Minibinder substitutions against a DUF2087 domain-containing protein

The binder covers a mostly helical surface of a DUF2087 domain-containing protein from Actinomycetes. All structures and outcomes here are computed rather than measured, with effects on binding judged from the modelled interfaces.

Target sequence: MRPETICGLLAEPSRLRVFSAITLGAKTTTEVAERAEVSIADVGKALRRLRDGRLVSGDNDELTAHPERFKEAMRQAAAEKPAEILHPDPQRNALLTSVFRDGRIRIMPEAPAKVRIVLEYLSENFEPGVEYSEPQVNRILKRFHDDHASLRRYLIDTQLMTRSDGRYRRAG

Starting binder, 75 residues: SLVVRSPDTLIVLLPVDNVAALVLAHRTKGGRVRPLVFVFDLNDDDIEEEEVEASFEDIEELAREAIRRFRRRRQ

Folding the sequences together gives this model.
């Protein structure tokens, strides 16, 4: 759940007042209505939405608030928004961030120069001077795309990797 | 940062590096503002909370000060 969605759950005054009252120790709907200055009917409406959003749990006499949901949402948003730099050059970084979603290739570009930039990025997963078997190469490339055989062929065709006697090496 | 504002509510979520403050504020029937402040480290399981007296105009500064206090305690 995104932070904006959780904030939206609390943007309605009754829901905000109800959530705050429970956080400060109200445990029953009667206590919530008194402290939040909200009718019992409006407490019920607010609790449905707050329970659906997982901000409140428990029976109407054992209510518990979960402000940690904001922390979880912020952690998740930070992980999903890779401010992560995939390449120090801004133009290459823009291409790479458009190609990769969650660390995997979403759609390979068609232009040969763009394809090469993606393949150069992939080739950095191989150590210079190390020899790899085909299954080892496949295991590495499967992290990035289901069609790892095409990626392997691209790396050979672009001479970013070489193959000899069934063994693979990073070129350069 | 995120800010949700209406005539009698204000929600501020202010991230600074790995620390974030969430301020939930509403106006009571008496016109007072009762902010509830959460401060959390995105890399830690702990959450600190407090209820303070403040005006609506002070809420964003309250969030920044809460983050500064949280960081001082964790040194």
């Amino acid at each position: 759940m995104r932070p904006e969605t959780i904030c939206g759950l609390l943007a309605e005054p009754s829901r905000l007042r109800v959530f705050s009252a429970i956080t400060l120790g109200a445990k029953t709907t009667t206590e919530v209505a008194e402290r939040a200055e909200v009718s019992i009917a409006d407490v019920g409406k607010a609790l449905r939405r707050l329970r659906d959003g997982r901000l409140v749990s428990g029976d109407n006499d054992e209510l518990t608030a979960h402000p940690e949901r904001f922390k979880e949402a912020m952690r998740q948003a930070a992980a999903e928004k890779p401010a992560e730099i995939l390449h120090p050059d801004p133009q290459r970084n823009a291409l790479l961030t458009s190609v990769f979603r969650d660390g995997r290739i979403r759609i390979m570009p068609e232009a040969p120069a763009k394809v090469r930039i993606v393949l150069e990025y992939l080739s950095e997963n191989f150590e210079p001077g190390v020899e790899y078997s085909e299954p080892q190469v496949n295991r590495i490339l499967k992290r990035f795309h289901d069609d790892h055989a095409s990626l392997r062929r691209y790396l050979i065709d672009t001479q970013l990797m070489t193959r000899s006697d069934g063994r693979y090496r990073r070129a350069g | 940062s995120l800010v949700v504002r209406s005539p009698d509510t204000l929600i501020v979520l202010l991230p600074v590096d790995n620390v974030a403050a969430l301020v939930l504020a509403h106006r009571t029937k008496g016109g007072r503002v009762r902010p509830l402040v959460f401060v959390f480290d995105l890399n830690d399981d702990d959450i600190e909370e407090e209820e303070v007296e403040a005006s609506f105009e002070d809420i964003e500064e309250l969030a920044r000060e809460a983050i500064r206090r949280f960081r001082r305690r964790r040194q």

The starting design cannot be placed on the target with confidence. It serves as the running best until a variant improves on it.

In trial 1, P15Q makes the predicted interaction with the target stronger. The binder now takes up a defined position, with Q15 on strand 2 resting against target M74. Replacing proline restores a backbone NH, which may also help the strand form. P15Q is carried forward.

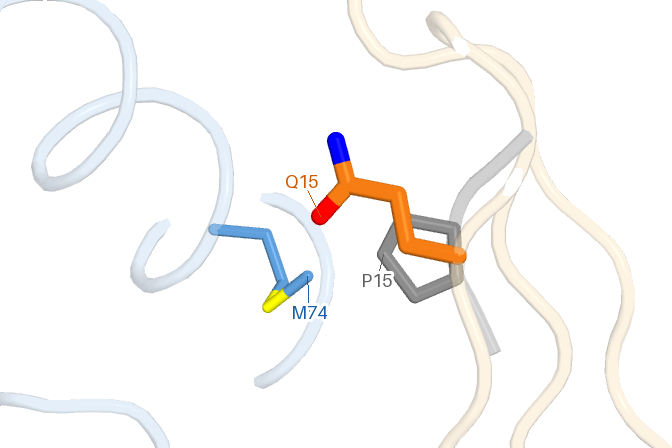
P15Q beside target M74, with the old side chain gray, the new one orange and target residues blue. These views use one predicted model apiece and draw its polar contacts as dashes; a bond that most other predictions lack is treated as absent in the text.

In trial 2, E49Q greatly stabilizes the modelled complex. On strand 5, E49 only grazes target T23, while Q49 grazes both T23 and P67. Binder L36 also gains packing against target S20. A neutral amide may suit this uncharged patch better than a carboxylate does. E49Q is kept.

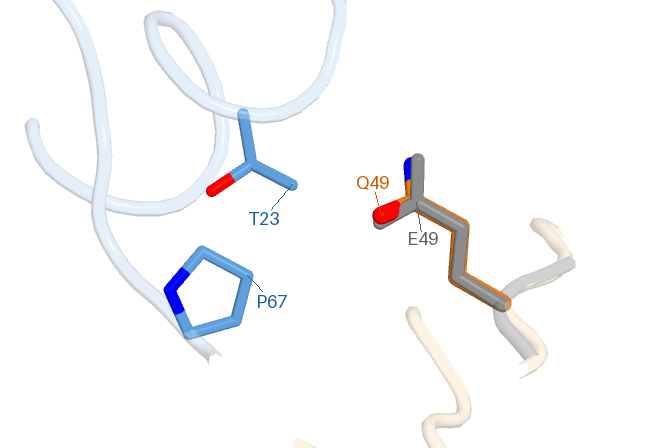
E49Q with target T23 and P67.

In trial 3, predicted affinity after L13Y+E51D stands far below that of the running best. On strand 2, Y13 keeps the leucine's contact with target M74 and adds F70, but binder Q15 loses M74. On strand 5, the shorter D51 hardly reaches target L24, against which E51 packs. Either crowding by the ring or the lost reach could be responsible, and both substitutions are dropped.

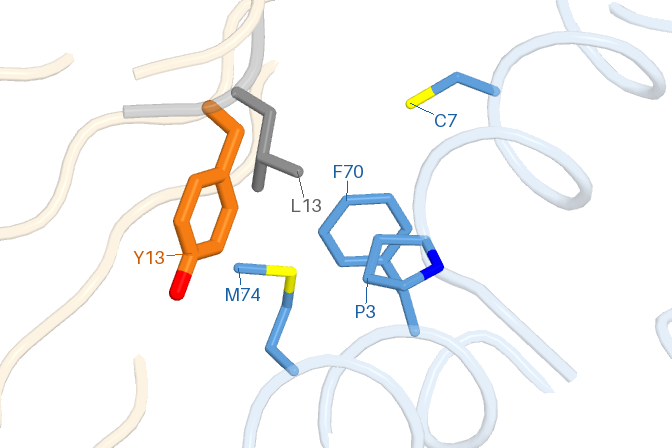
L13Y among target P3, C7, F70 and M74.

In trial 4, the N18D variant's predicted grip on the target is tighter than before. Neither side chain at this loop position holds a steady contact with the target, and binder L42 loses its packing against target R75, so the contacts do not explain the gain. N18D is kept.

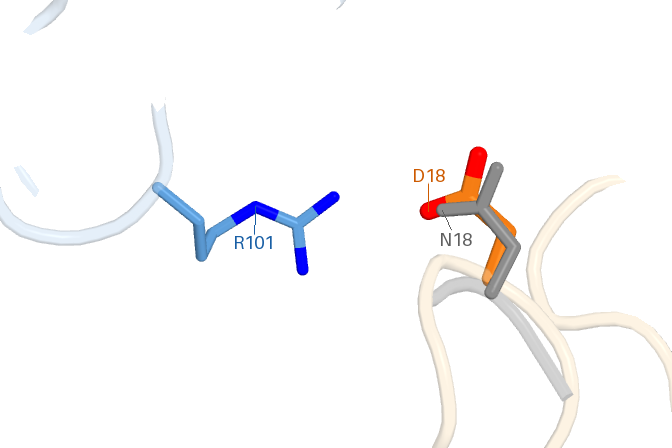
N18D with target R101.

In trial 5, the L10M+A20V variant is predicted to associate more readily than the running best. On strand 2, M10 brushes target L16, where the leucine has no lasting contact. On strand 3, V20 lies against target M74 as the alanine does, but offers more nonpolar surface. Binder I11, F38 and L42 gain packing against target C7, F19 and R75 respectively, while binder Q15 loses target M74. The sheet may sit better overall, though neither substitution can be credited alone. Both are carried forward.

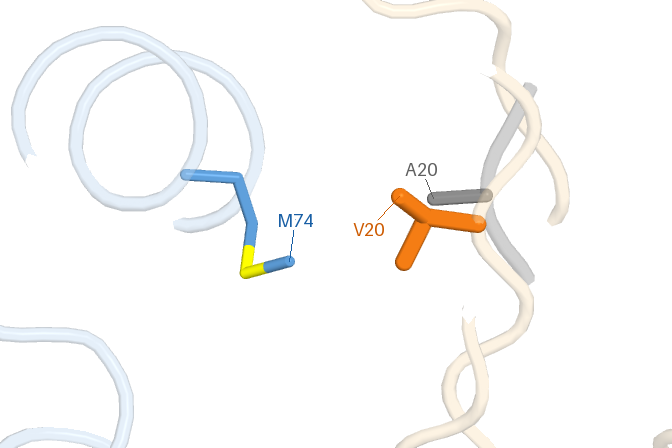
A20V beside target M74.

In trial 6, L13I+L24F is expected to leave the binder holding the target far less tightly. I13 adds target C7 to its contact with M74. On strand 3, F24 retains target L10 and L16 but trades F19 for F70, and binder T9 gains a hydrogen bond to the backbone of target A11. Despite the new contacts, the altered shapes may fit this hydrophobic patch poorly. The pair is dropped.

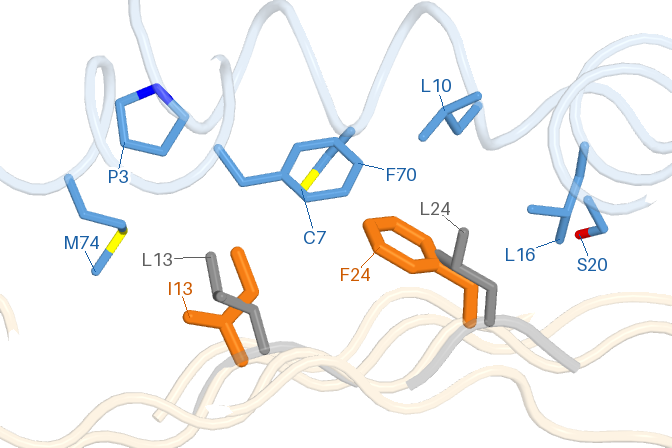
L13I+L24F among target C7, L10, L16, F70 and M74.

In trial 7, A25E+L42K makes the predicted interaction much weaker. Position 25 on strand 3 only skims target L16, before and after. In a loop, K42 keeps the packing against target M74 and the backbone hydrogen bond to R75, but no longer packs against R75. Binder L36 also loses target L24. Either new charge could be unfavorable, and neither substitution is kept.

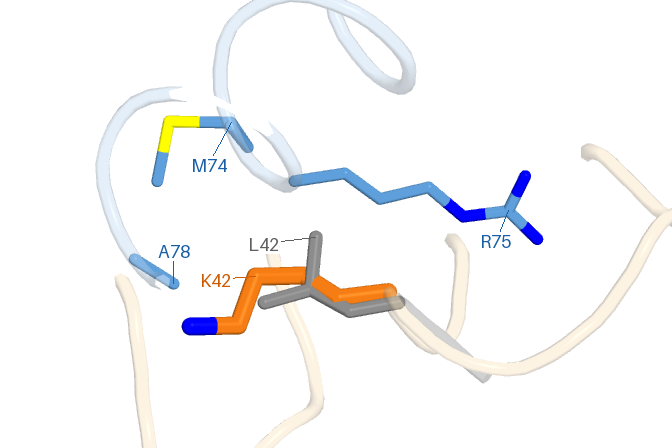
L42K with target M74, R75 and A78, the old binder laid onto the new pose.

In trial 8, K29R+N43D leaves the modelled complex about as stable as before. R29 preserves the lysine's packing and backbone hydrogen bond with target E37. Where N43 grazes target R75, D43 forms salt bridges with target R101 and R106, while binder L36 loses target L24. Salt bridges on loops may bring little because water competes for the charges. The running best is unchanged.

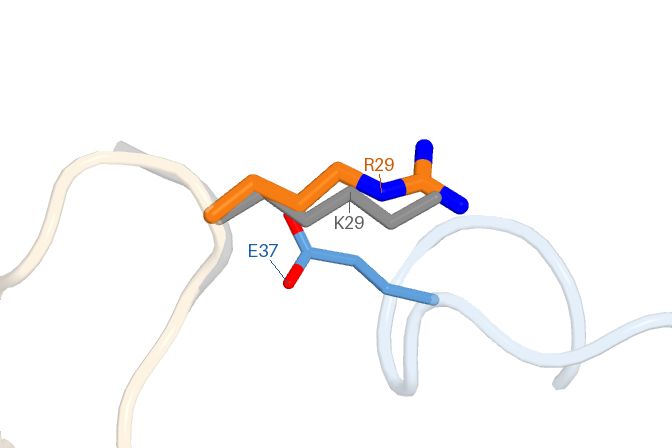
K29R beside target E37.

In trial 9, predicted affinity after D18G stands roughly level with that of the running best. Neither residue engages the target steadily, which suggests that the earlier gain at this position does not depend on a negative charge. D18 stays.

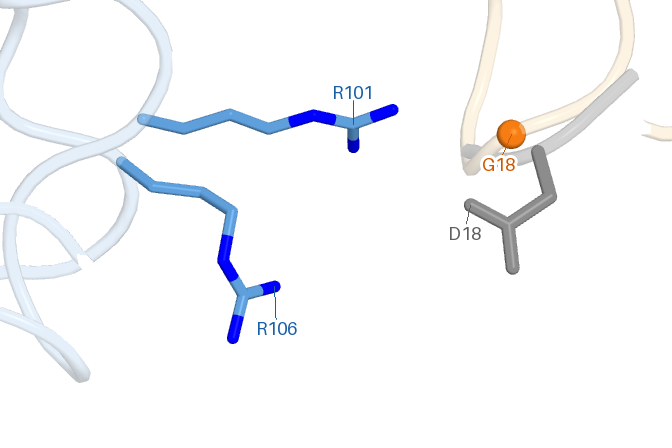
D18G with target R101 and R106.

In trial 10, the L42M variant's modelled grip is about as tight as before. Methionine gives up packing against target R75 but keeps the backbone hydrogen bond to it and the contact with target M74. A flexible nonpolar chain seems an adequate stand-in, and L42 stays.

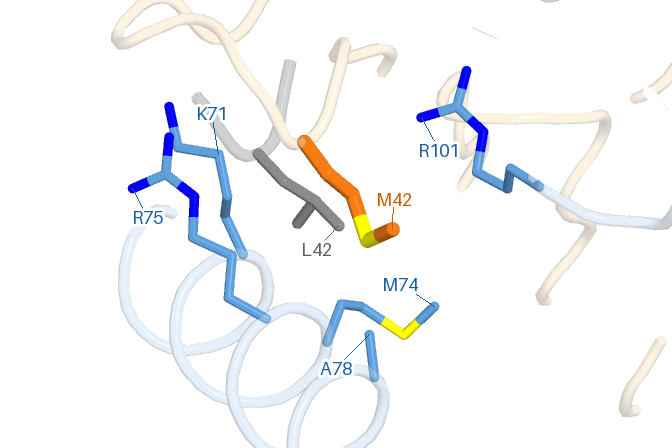
L42M among target K71, M74, R75, A78 and R101.

In trial 11, the A25M variant is predicted to associate far less readily than the running best. Like alanine, methionine only skims target L16. Binder L36 loses target L24, but that also happens in trial 8 without a net cost, so the contacts explain little. Together with trial 7, this suggests that a large side chain at position 25 disturbs the binder's own packing. A25 stays.

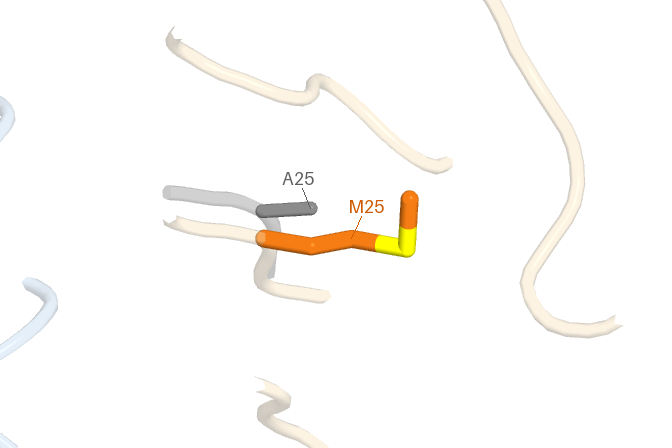
A25M, with no target residue close enough to be drawn.

In trial 12, S6R+P35A is expected to leave the binder holding the target more tightly. Loop residue 6 exchanges a glancing contact with target P13 for one with A11, and position 35 on strand 4 has no steady contact either way. The contacts do not account for the gain, though removing a proline may regularize the strand. Both substitutions are carried forward.

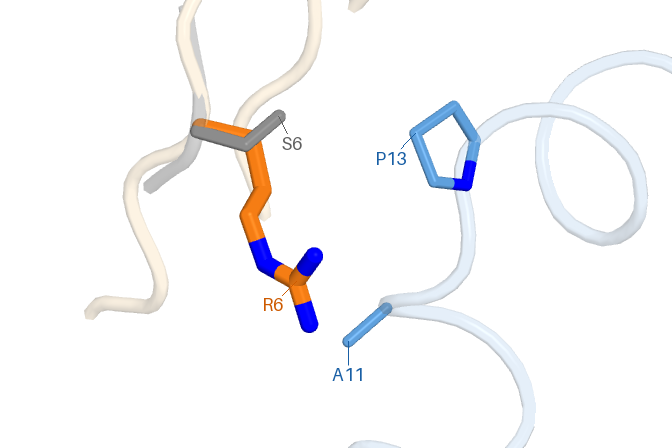
S6R with target A11 and P13.

In trial 13, D8E+D17K makes the predicted interaction neither clearly stronger nor weaker. Either acid at loop position 8 just reaches target R17. Unlike D17, which has no steady contact, K17 lies against target R101 and R106. Its positive charge sits close to R106, and the repulsion may offset the added packing. Neither substitution is kept.

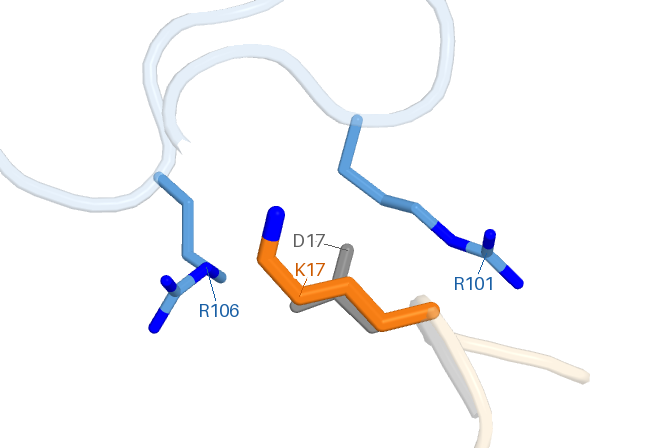
D17K with target R101 and R106.

In trial 14, V4I+R6S leaves the stability of the modelled complex essentially unchanged. On strand 1, V4 grazes target A11, whereas I4 packs against both C7 and A11. S6 returns from target A11 to its light contact with P13. The two effects may each be small or may cancel, and the running best stands.

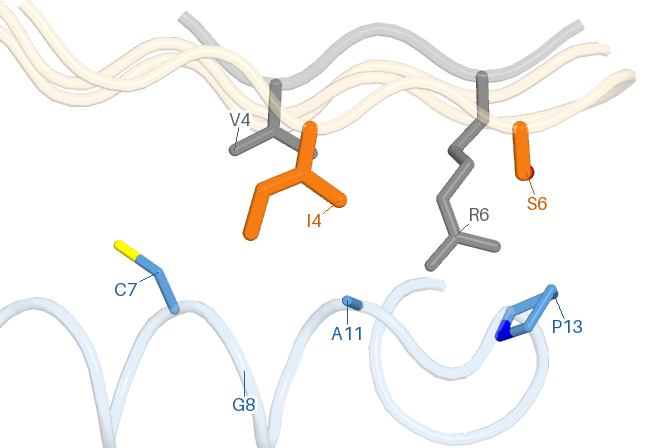
V4I+R6S with target C7, G8, A11 and P13.

In trial 15, predicted affinity after D17Y+L42F is about level with that of the running best. Y17, like the aspartate, finds no steady partner on the target. F42 reproduces the leucine's packing against target M74 and R75 and its backbone hydrogen bond to R75, so this loop site appears to have room for a ring. The pair is not kept.

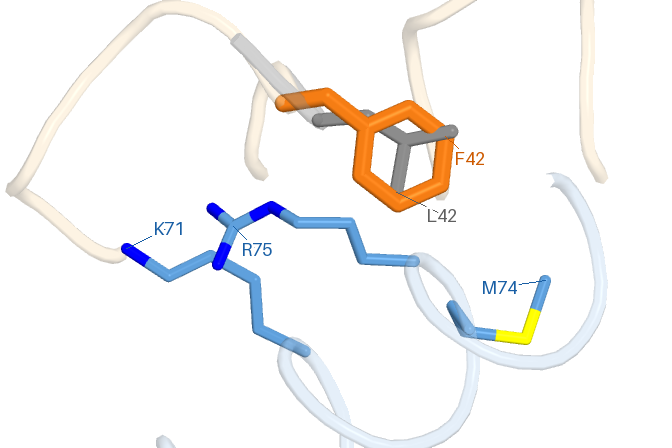
L42F with target K71, M74 and R75, the old binder laid onto the new pose.

In trial 16, the L24F variant's predicted grip is looser than before. The ring again keeps target L10 and L16 and trades F19 for F70. Binder L2 and F38 gain packing against target E4 and F70 respectively, and binder T9 gains a hydrogen bond to the backbone of target A11. However, binder I11 loses target L16, and binder D45 loses its salt bridge with target R75. The ring probably shifts how the whole sheet sits, which may also account for part of the loss in trial 6. Binder L24 stays.

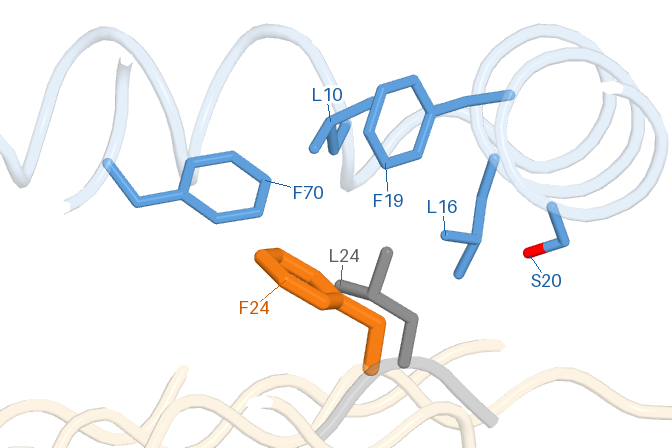
L24F among target L10, L16, F19, S20 and F70.

The overall best design comes from trial 12 and carries S6R+L10M+P15Q+N18D+A20V+P35A+E49Q. Its interface is modelled with confidence, and its predicted binding is far better than that of the start.

Final sequence: SLVVRRPDTMIVLLQVDDVVALVLAHRTKGGRVRALVFVFDLNDDDIEQEEVEASFEDIEELAREAIRRFRRRRQ

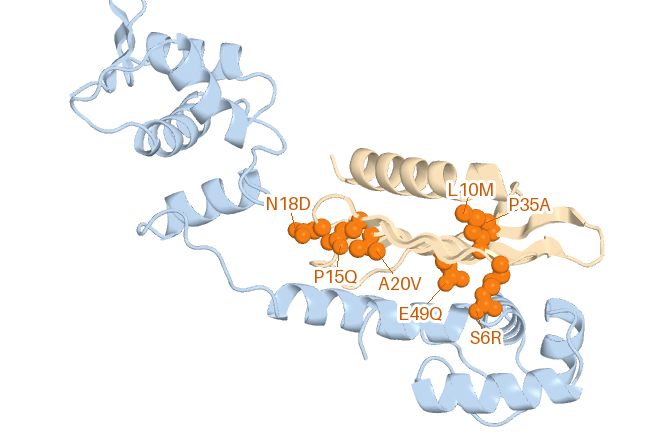
The whole final complex, with the target pale blue, the binder pale orange and side chains that differ from the start as orange spheres.

Against this target, the predictions favor a sheet that lays nonpolar side chains across the helices. Among the binder's aliphatic residues, I11 and L24 cover target L10 and L16, L13 and V20 meet target M74, L22 meets target F70, and L36 covers target S20, T23 and L24. The binder's aromatic F38 sits against target F19, T23 and P67, and its F40 against target F70, K71 and M74. Loops supply polar anchors, with backbone hydrogen bonds from binder K29 to target E37 and from binder L42, D44 and D45 to target K71 or R75, plus the salt bridge from binder D45 to target R75.

The predictions also favor glutamine over glutamate at binder position 49, glutamine over proline at 15, and a sizeable nonpolar residue at 42, where several shapes appear to fit. They disfavor phenylalanine at binder position 24 and large side chains at 25. Replacing L13 or shortening E51 calls for caution, though these are tested only in pairs, and the variants that add contacts with target R101 and R106 bring no predicted gain.